# Fitting an antibody to an acidic surface of CowN

This site on CowN, a nitrogen fixation sustaining protein from Dechloromonas aromatica, mixes acidic side chains with exposed leucines along a mostly helical surface. A binder has to cover the nonpolar patches while offering partners to the charges it shields from water.

Target sequence: MPQDCACRKTDRYVSFQDIDCTGNARRLMEHLDRQLSIPGRSTAFWEYFAKKRAGSAAAKPDDLFLIHSNINQFREFFEQWNDSDALSLLLQIEEECC

Starting antibody Fv: VH: QVQLQESGPGLVKPSETLSLTCTVSGFSVSSHALHWVRQAPGKGLEWLGVIKIRGRTTYNTPFTSRLTISVDTSKNQFSLKLSSVTAADTAVYYCARGNQLALDHWGQGTLVTVSS VL: EIVLTQSPDFQSVTPKEKVTITCRASQSVFKVLHWYQQKPDQSPKLLIKHASTLESGIPSRFSGSGSGTDFTLTINSLEAEDAATYYCQQAYSSPRTFGQGTKLEIK

Predicted starting complex, target first:
Amino acid sequence: MPQDCACRKTDRYVSFQDIDCTGNARRLMEHLDRQLSIPGRSTAFWEYFAKKRAGSAAAKPDDLFLIHSNINQFREFFEQWNDSDALSLLLQIEEECC
Amino acid sequence: QVQLQESGPGLVKPSETLSLTCTVSGFSVSSHALHWVRQAPGKGLEWLGVIKIRGRTTYNTPFTSRLTISVDTSKNQFSLKLSSVTAADTAVYYCARGNQLALDHWGQGTLVTVSS
Amino acid sequence: EIVLTQSPDFQSVTPKEKVTITCRASQSVFKVLHWYQQKPDQSPKLLIKHASTLESGIPSRFSGSGSGTDFTLTINSLEAEDAATYYCQQAYSSPRTFGQGTKLEIK
């Protein structure tokens, strides 16, 4: 049985046109990567997060799980750097994919 | 075609429970966040609460002790119960579908009057 | 709770004019602000989501702008059918809140 921190896909995952949870999670990670590529924006937490995200081939966590498990860190980070598009996407993922 | 339709009694006595059902078509109640919004006669819109896809609810602060939003997936419906009503709860009640954090489709609204 | 204050409360306007309605938030909602139109005796209709994204099927004379605390809805060439009450809504922070509304009437 999945834990409450693991995001579930909707019953209508192949309803693709309204909710693309996997794609939205990937797009949020792209926002993160862009921000982290700017000097001075990474922290010890994000270095640790990168290791969790890399995982191993057999145990690589999916993006939705990582986002939901660290949602406050993502929110605080995107607020700090005023990334409004990332914040909107984060909130959509929380409401529509978790 | 996405549609939402409110139903329920138009008249409720003070201190009783207001109970409304929203019947949806063109989408599953399990695929979107679902909201209730109300509008007192001649007044603005007031957000009441949401039930999210995994069933978690969030209610507007004044309603946390009185409001329940629930889903019946077998009937493709979601509902609102508001207990201990007073005349201040007289309003048009709307159900609405959440999409990208916006309310992209709304029911036609149903007037509920709280009167002795 | 985030308070949204619209201005003006009421405006009587002539067709073909440009109309500007503002929504000011008591704290930053970044871009998570939406605009709705409600004609008399009708349900609200979504016009603009996330400050500036026009909803499908909405005429291009409607546009939105802003971020943070200051937002604007613009109707570039008003048509008679645009007589309605307009509401902003923030969905950044719970509880979600609406502005008090701006009523547009045709002269």

Antibody residues are marked heavy or light and numbered sequentially along each chain. Every structure and outcome here is a prediction, with no binding measurement behind it.

## Design 1

Problem: Heavy I53, in CDR-H2, rests against target E96. What does heavy I53→V do?

Solution: The edit is computed to be favorable, and this design becomes the template, the base for further edits. Valine keeps the contact and adds a backbone-to-backbone hydrogen bond with target E95, perhaps because a smaller side chain lets the loop settle closer.

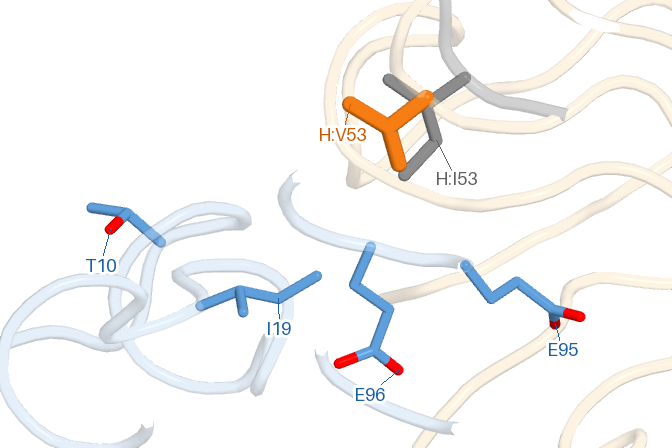
Heavy I53→V near target E95 and E96, with the old side chain gray, the new one orange and target residues blue. In every panel, a dashed line is a polar contact in that particular model; the description keeps to bonds found in a majority of the models.

## Design 2

Problem: Heavy Q100, in CDR-H3, touches target Q92 and hydrogen-bonds through its backbone to target E96. How does heavy Q100→H fare?

Solution: It is inferior by the score and is dropped. Histidine keeps the backbone bond and hydrogen-bonds to target Q92, so the contacts leave the decline unexplained.

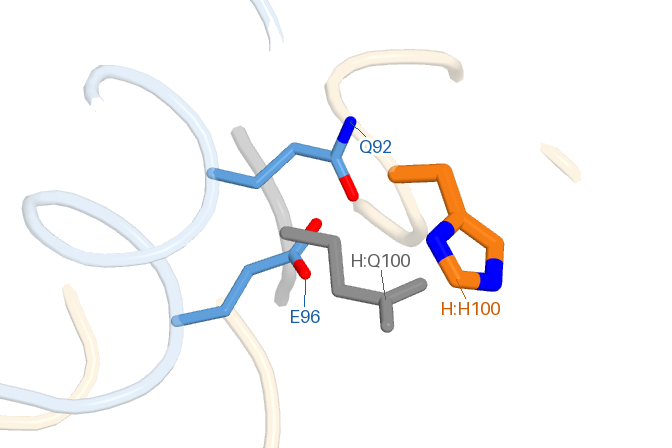
Heavy Q100→H beside target Q92 and E96.

## Design 3

Problem: Heavy T58 in CDR-H2 has no lasting target contact, and heavy N99 in CDR-H3 only grazes target E96. What follows from heavy T58→D with heavy N99→Y?

Solution: The pair is superior by the score and enters the template. Tyrosine lies against target I19, while aspartate makes no stable contact. Covering the isoleucine may help, but neither edit is tested alone.

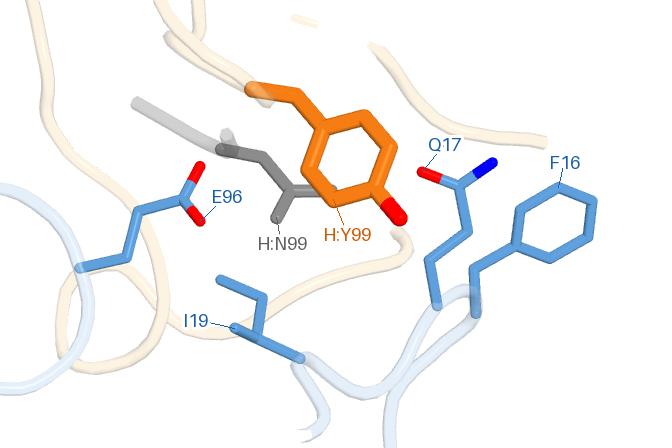
Heavy N99→Y among target F16, Q17, I19 and E96.

## Design 4

Problem: Heavy H32 in CDR-H1 now touches target I19. Light Y92 in CDR-L3 hydrogen-bonds to target E79 and covers target L87 and L91. What happens with heavy H32→F and light Y92→F?

Solution: The score hardly moves, and the template stands. Heavy F32 meets target Q17 and I19, while light F92 retains only target L91. Gains around CDR-H1 may offset the light-chain losses.

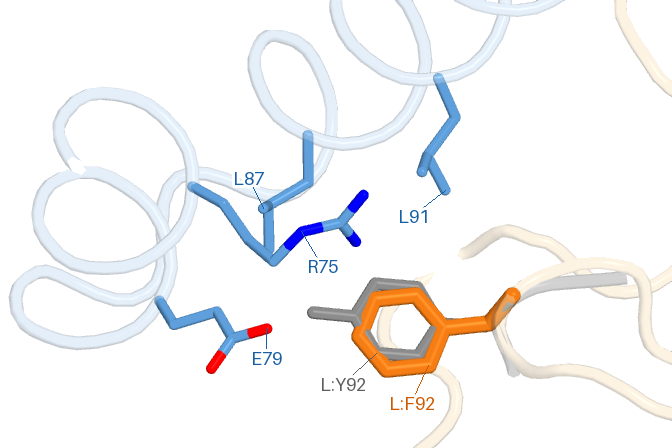
Light Y92→F near target E79, L87 and L91.

## Design 5

Problem: Heavy V53 engages target E95 and E96, and light Y92 spans target E79, L87 and L91. How do heavy V53→D and light Y92→V compare?

Solution: Together they are computed to be unfavorable and are discarded. Aspartate trades its predecessor's contacts for target C98 and a salt bridge with target R8. Light V92 makes only a backbone hydrogen bond to target R75. Either the acid near target glutamates or the missing ring could be responsible.

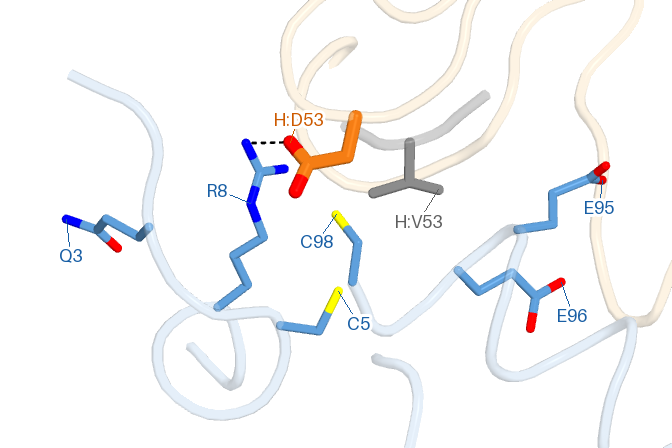
Heavy V53→D with target R8, E95, E96 and C98.

## Design 6

Problem: Heavy S28 in CDR-H1 lacks a steady partner, and heavy Y99 touches target I19. What comes of heavy S28→L with heavy Y99→N?

Solution: The design is about level with the template, which stays. Leucine reaches target F16, but both heavy-chain contacts with target I19 disappear, as does a hydrogen bond from light H50 to target S88. One nonpolar contact may substitute for another.

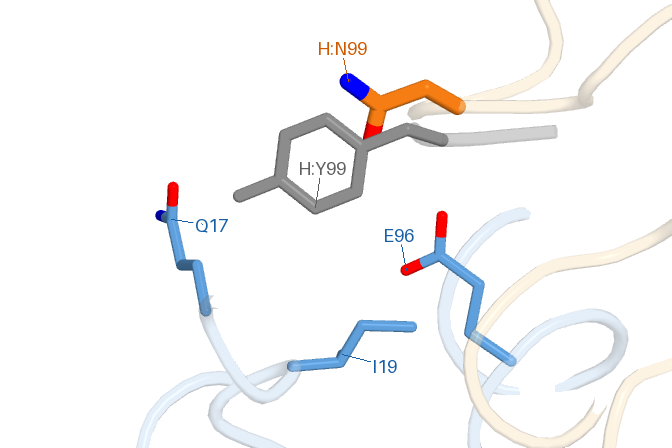
Heavy Y99→N near target Q17, I19 and E96.

## Design 7

Problem: Heavy H32 and Y99 both lean on target I19. What do heavy H32→Y and Y99→K change?

Solution: The pair is computed to be neutral and is not kept. Heavy Y32 still touches target I19 and hydrogen-bonds to target D18, with which lysine forms a salt bridge. These polar contacts may make up for lost packing.

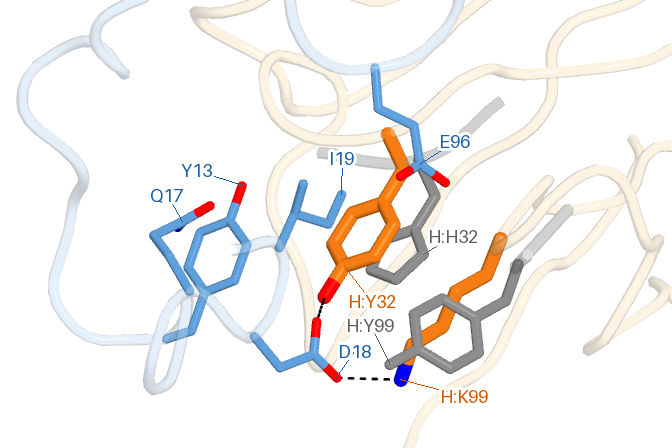
Heavy Y99→K and H32→Y near target D18 and I19.

## Design 8

Problem: Heavy S28 has no regular contact, while heavy Y99 covers target I19. What about heavy S28→P with heavy Y99→K?

Solution: Little changes in the score, so the template remains. Proline sits against target Y13 and F16, and lysine again pairs with target D18, possibly balancing the loss of tyrosine.

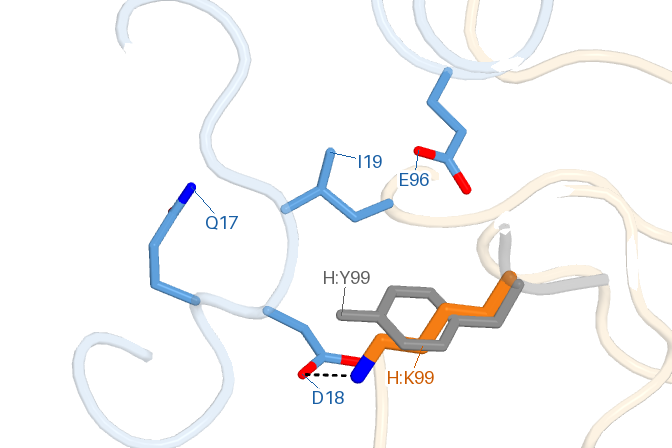
Heavy Y99→K beside target Q17, D18 and I19.

## Design 9

Problem: Heavy L101, in CDR-H3, nestles among target L91, Q92 and E95. What is the effect of heavy L101→H?

Solution: This design is far inferior by the score and is rejected. Histidine still touches target L91 and Q92 and hydrogen-bonds to the target backbone at S88 and Q92. However, heavy A33 loses target E95, heavy V53 loses its backbone bond, and the salt bridge from heavy K52 to target E94 breaks. A polar ring probably fits this spot poorly and displaces the neighboring loops.

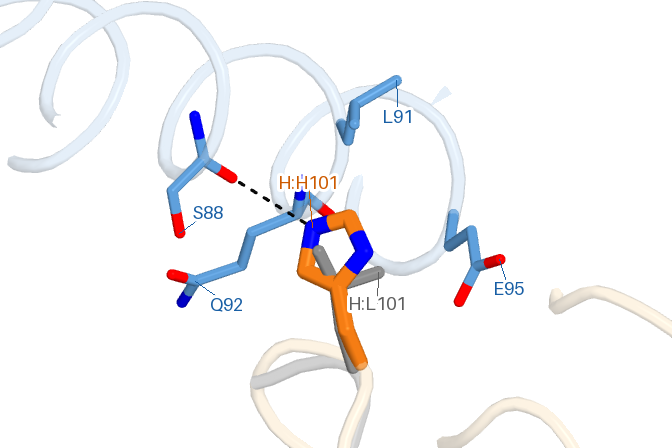
Heavy L101→H among target S88, L91, Q92 and E95.

## Design 10

Problem: Heavy R54 in CDR-H2 touches target C98, and light F30 in CDR-L1 lies across target E79, N82, S84 and L87. How do heavy R54→K and light F30→Y perform?

Solution: They are computed to be slightly favorable, and both join the template. Lysine contacts target C97 as well as C98, and tyrosine keeps the same partners. The gain could reflect lysine's fit or a hydroxyl suited to polar surroundings.

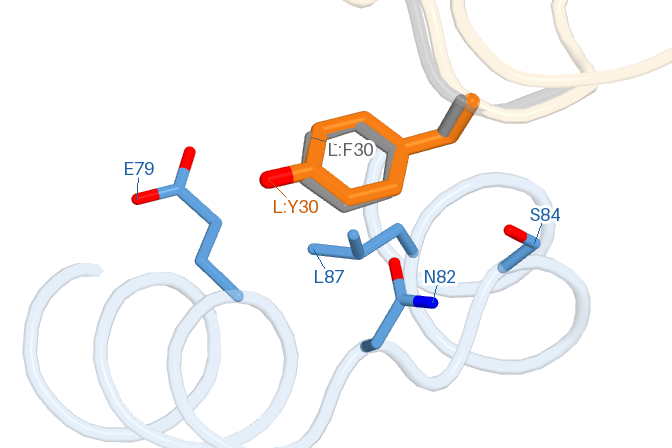
Light F30→Y against target E79, N82, S84 and L87.

## Design 11

Problem: Heavy H32 meets target I19, and light Y30 covers the patch around target L87. What results from heavy H32→Y with light Y30→F?

Solution: A near tie leaves the template in place. Heavy Y32 adds hydrogen bonds to the backbone and side chain of target Q17, light F30 covers the same patch, and heavy K54 loses target C97. Small effects may cancel.

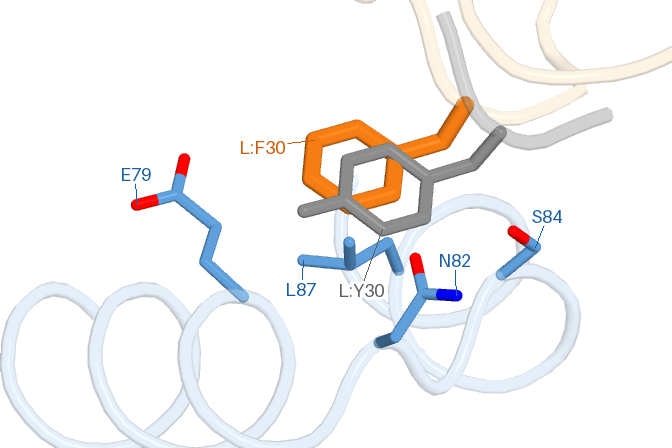
Light Y30→F with target E79, N82, S84 and L87.

## Design 12

Problem: Heavy Y99 contacts target I19, and light Y30 spans target E79, N82, S84 and L87. What if both revert, through heavy Y99→N and light Y30→F?

Solution: By the score the result is slightly inferior, so both tyrosines stay. Phenylalanine keeps the same partners, but heavy H32 shifts to target D18, and the contacts with target I19 and the light H50 hydrogen bond vanish. Those losses may account for the small cost, though the edits are not separated.

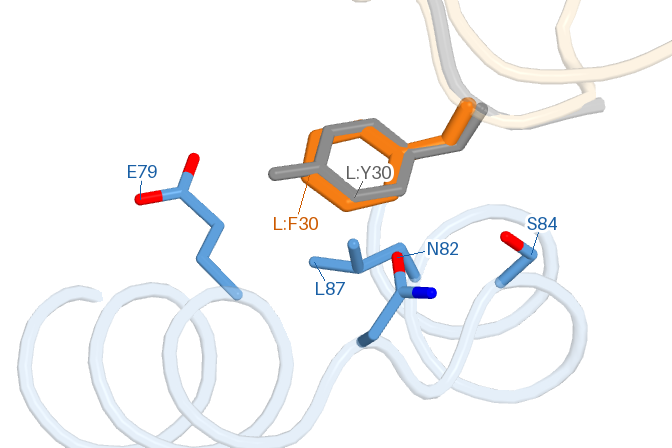
Light Y30→F beside target E79, N82, S84 and L87.

## Design 13

Problem: Heavy H32 and Y99 share target I19. Where do heavy H32→R and Y99→N lead?

Solution: The computed effect is negligible, and neither is adopted. Asparagine only brushes target E96, but arginine holds target I19 and hydrogen-bonds to the backbone of target Q17, which may compensate.

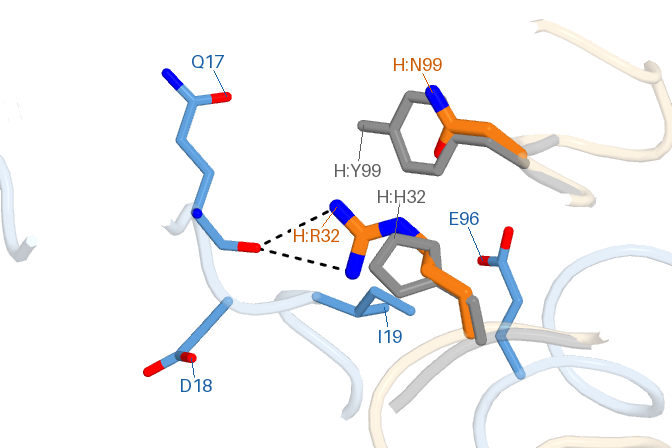
Heavy Y99→N and H32→R near target Q17, I19 and E96.

## Design 14

Problem: Heavy Y99 sets its ring against target I19. What does heavy Y99→L do alone?

Solution: It scores about the same, and the template is retained. Leucine also covers target I19, although light H50 loses its bond to target S88. Neither the ring nor that bond appears essential.

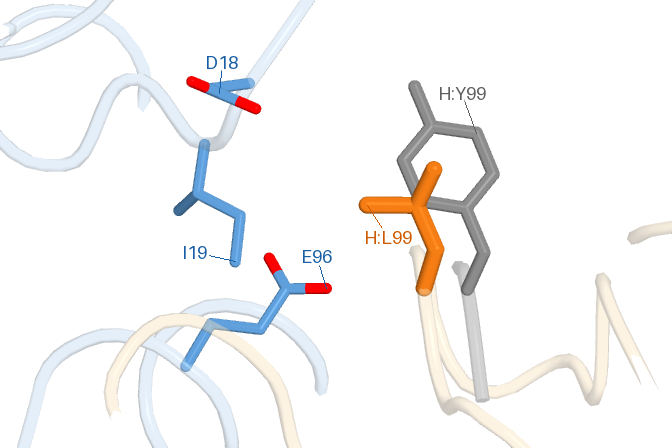
Heavy Y99→L near target D18, I19 and E96.

## What this target wants from a binder

Design 10 is the best overall, far superior to the start by the score and with a confidently predicted interface. It carries heavy I53→V, R54→K, T58→D and N99→Y, plus light F30→Y.

Final sequence: VH: QVQLQESGPGLVKPSETLSLTCTVSGFSVSSHALHWVRQAPGKGLEWLGVIKVKGRTDYNTPFTSRLTISVDTSKNQFSLKLSSVTAADTAVYYCARGYQLALDHWGQGTLVTVSS VL: EIVLTQSPDFQSVTPKEKVTITCRASQSVYKVLHWYQQKPDQSPKLLIKHASTLESGIPSRFSGSGSGTDFTLTINSLEAEDAATYYCQQAYSSPRTFGQGTKLEIK

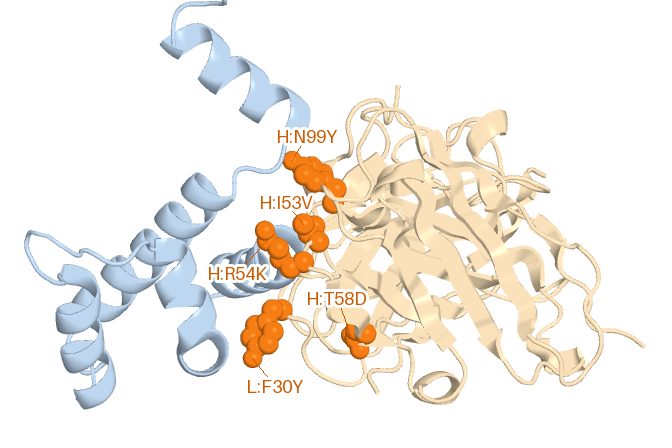
The final complex, with the target pale blue, the binder pale orange and side chains that differ from the start as orange spheres.

The predictions favor a nonpolar center, with leucine at heavy 101 against target L91 and aromatic rings at light 30 and 92 around target L87. Positive side chains border it: heavy K52 and R56 pair with target E94, and light R96 with target E95, although none is tested by an edit. At heavy 53 they favor a compact valine, whose backbone bonds to target E95.

The edge near target I19 is more tolerant. Tyrosine or leucine serves at heavy 99, as does lysine alongside CDR-H1 edits, and extra CDR-H1 contacts bring no net gain in the combinations tried. The predictions argue against histidine at heavy 100 and especially heavy 101, despite the new hydrogen bonds, and against combining aspartate at heavy 53 with valine at light 92.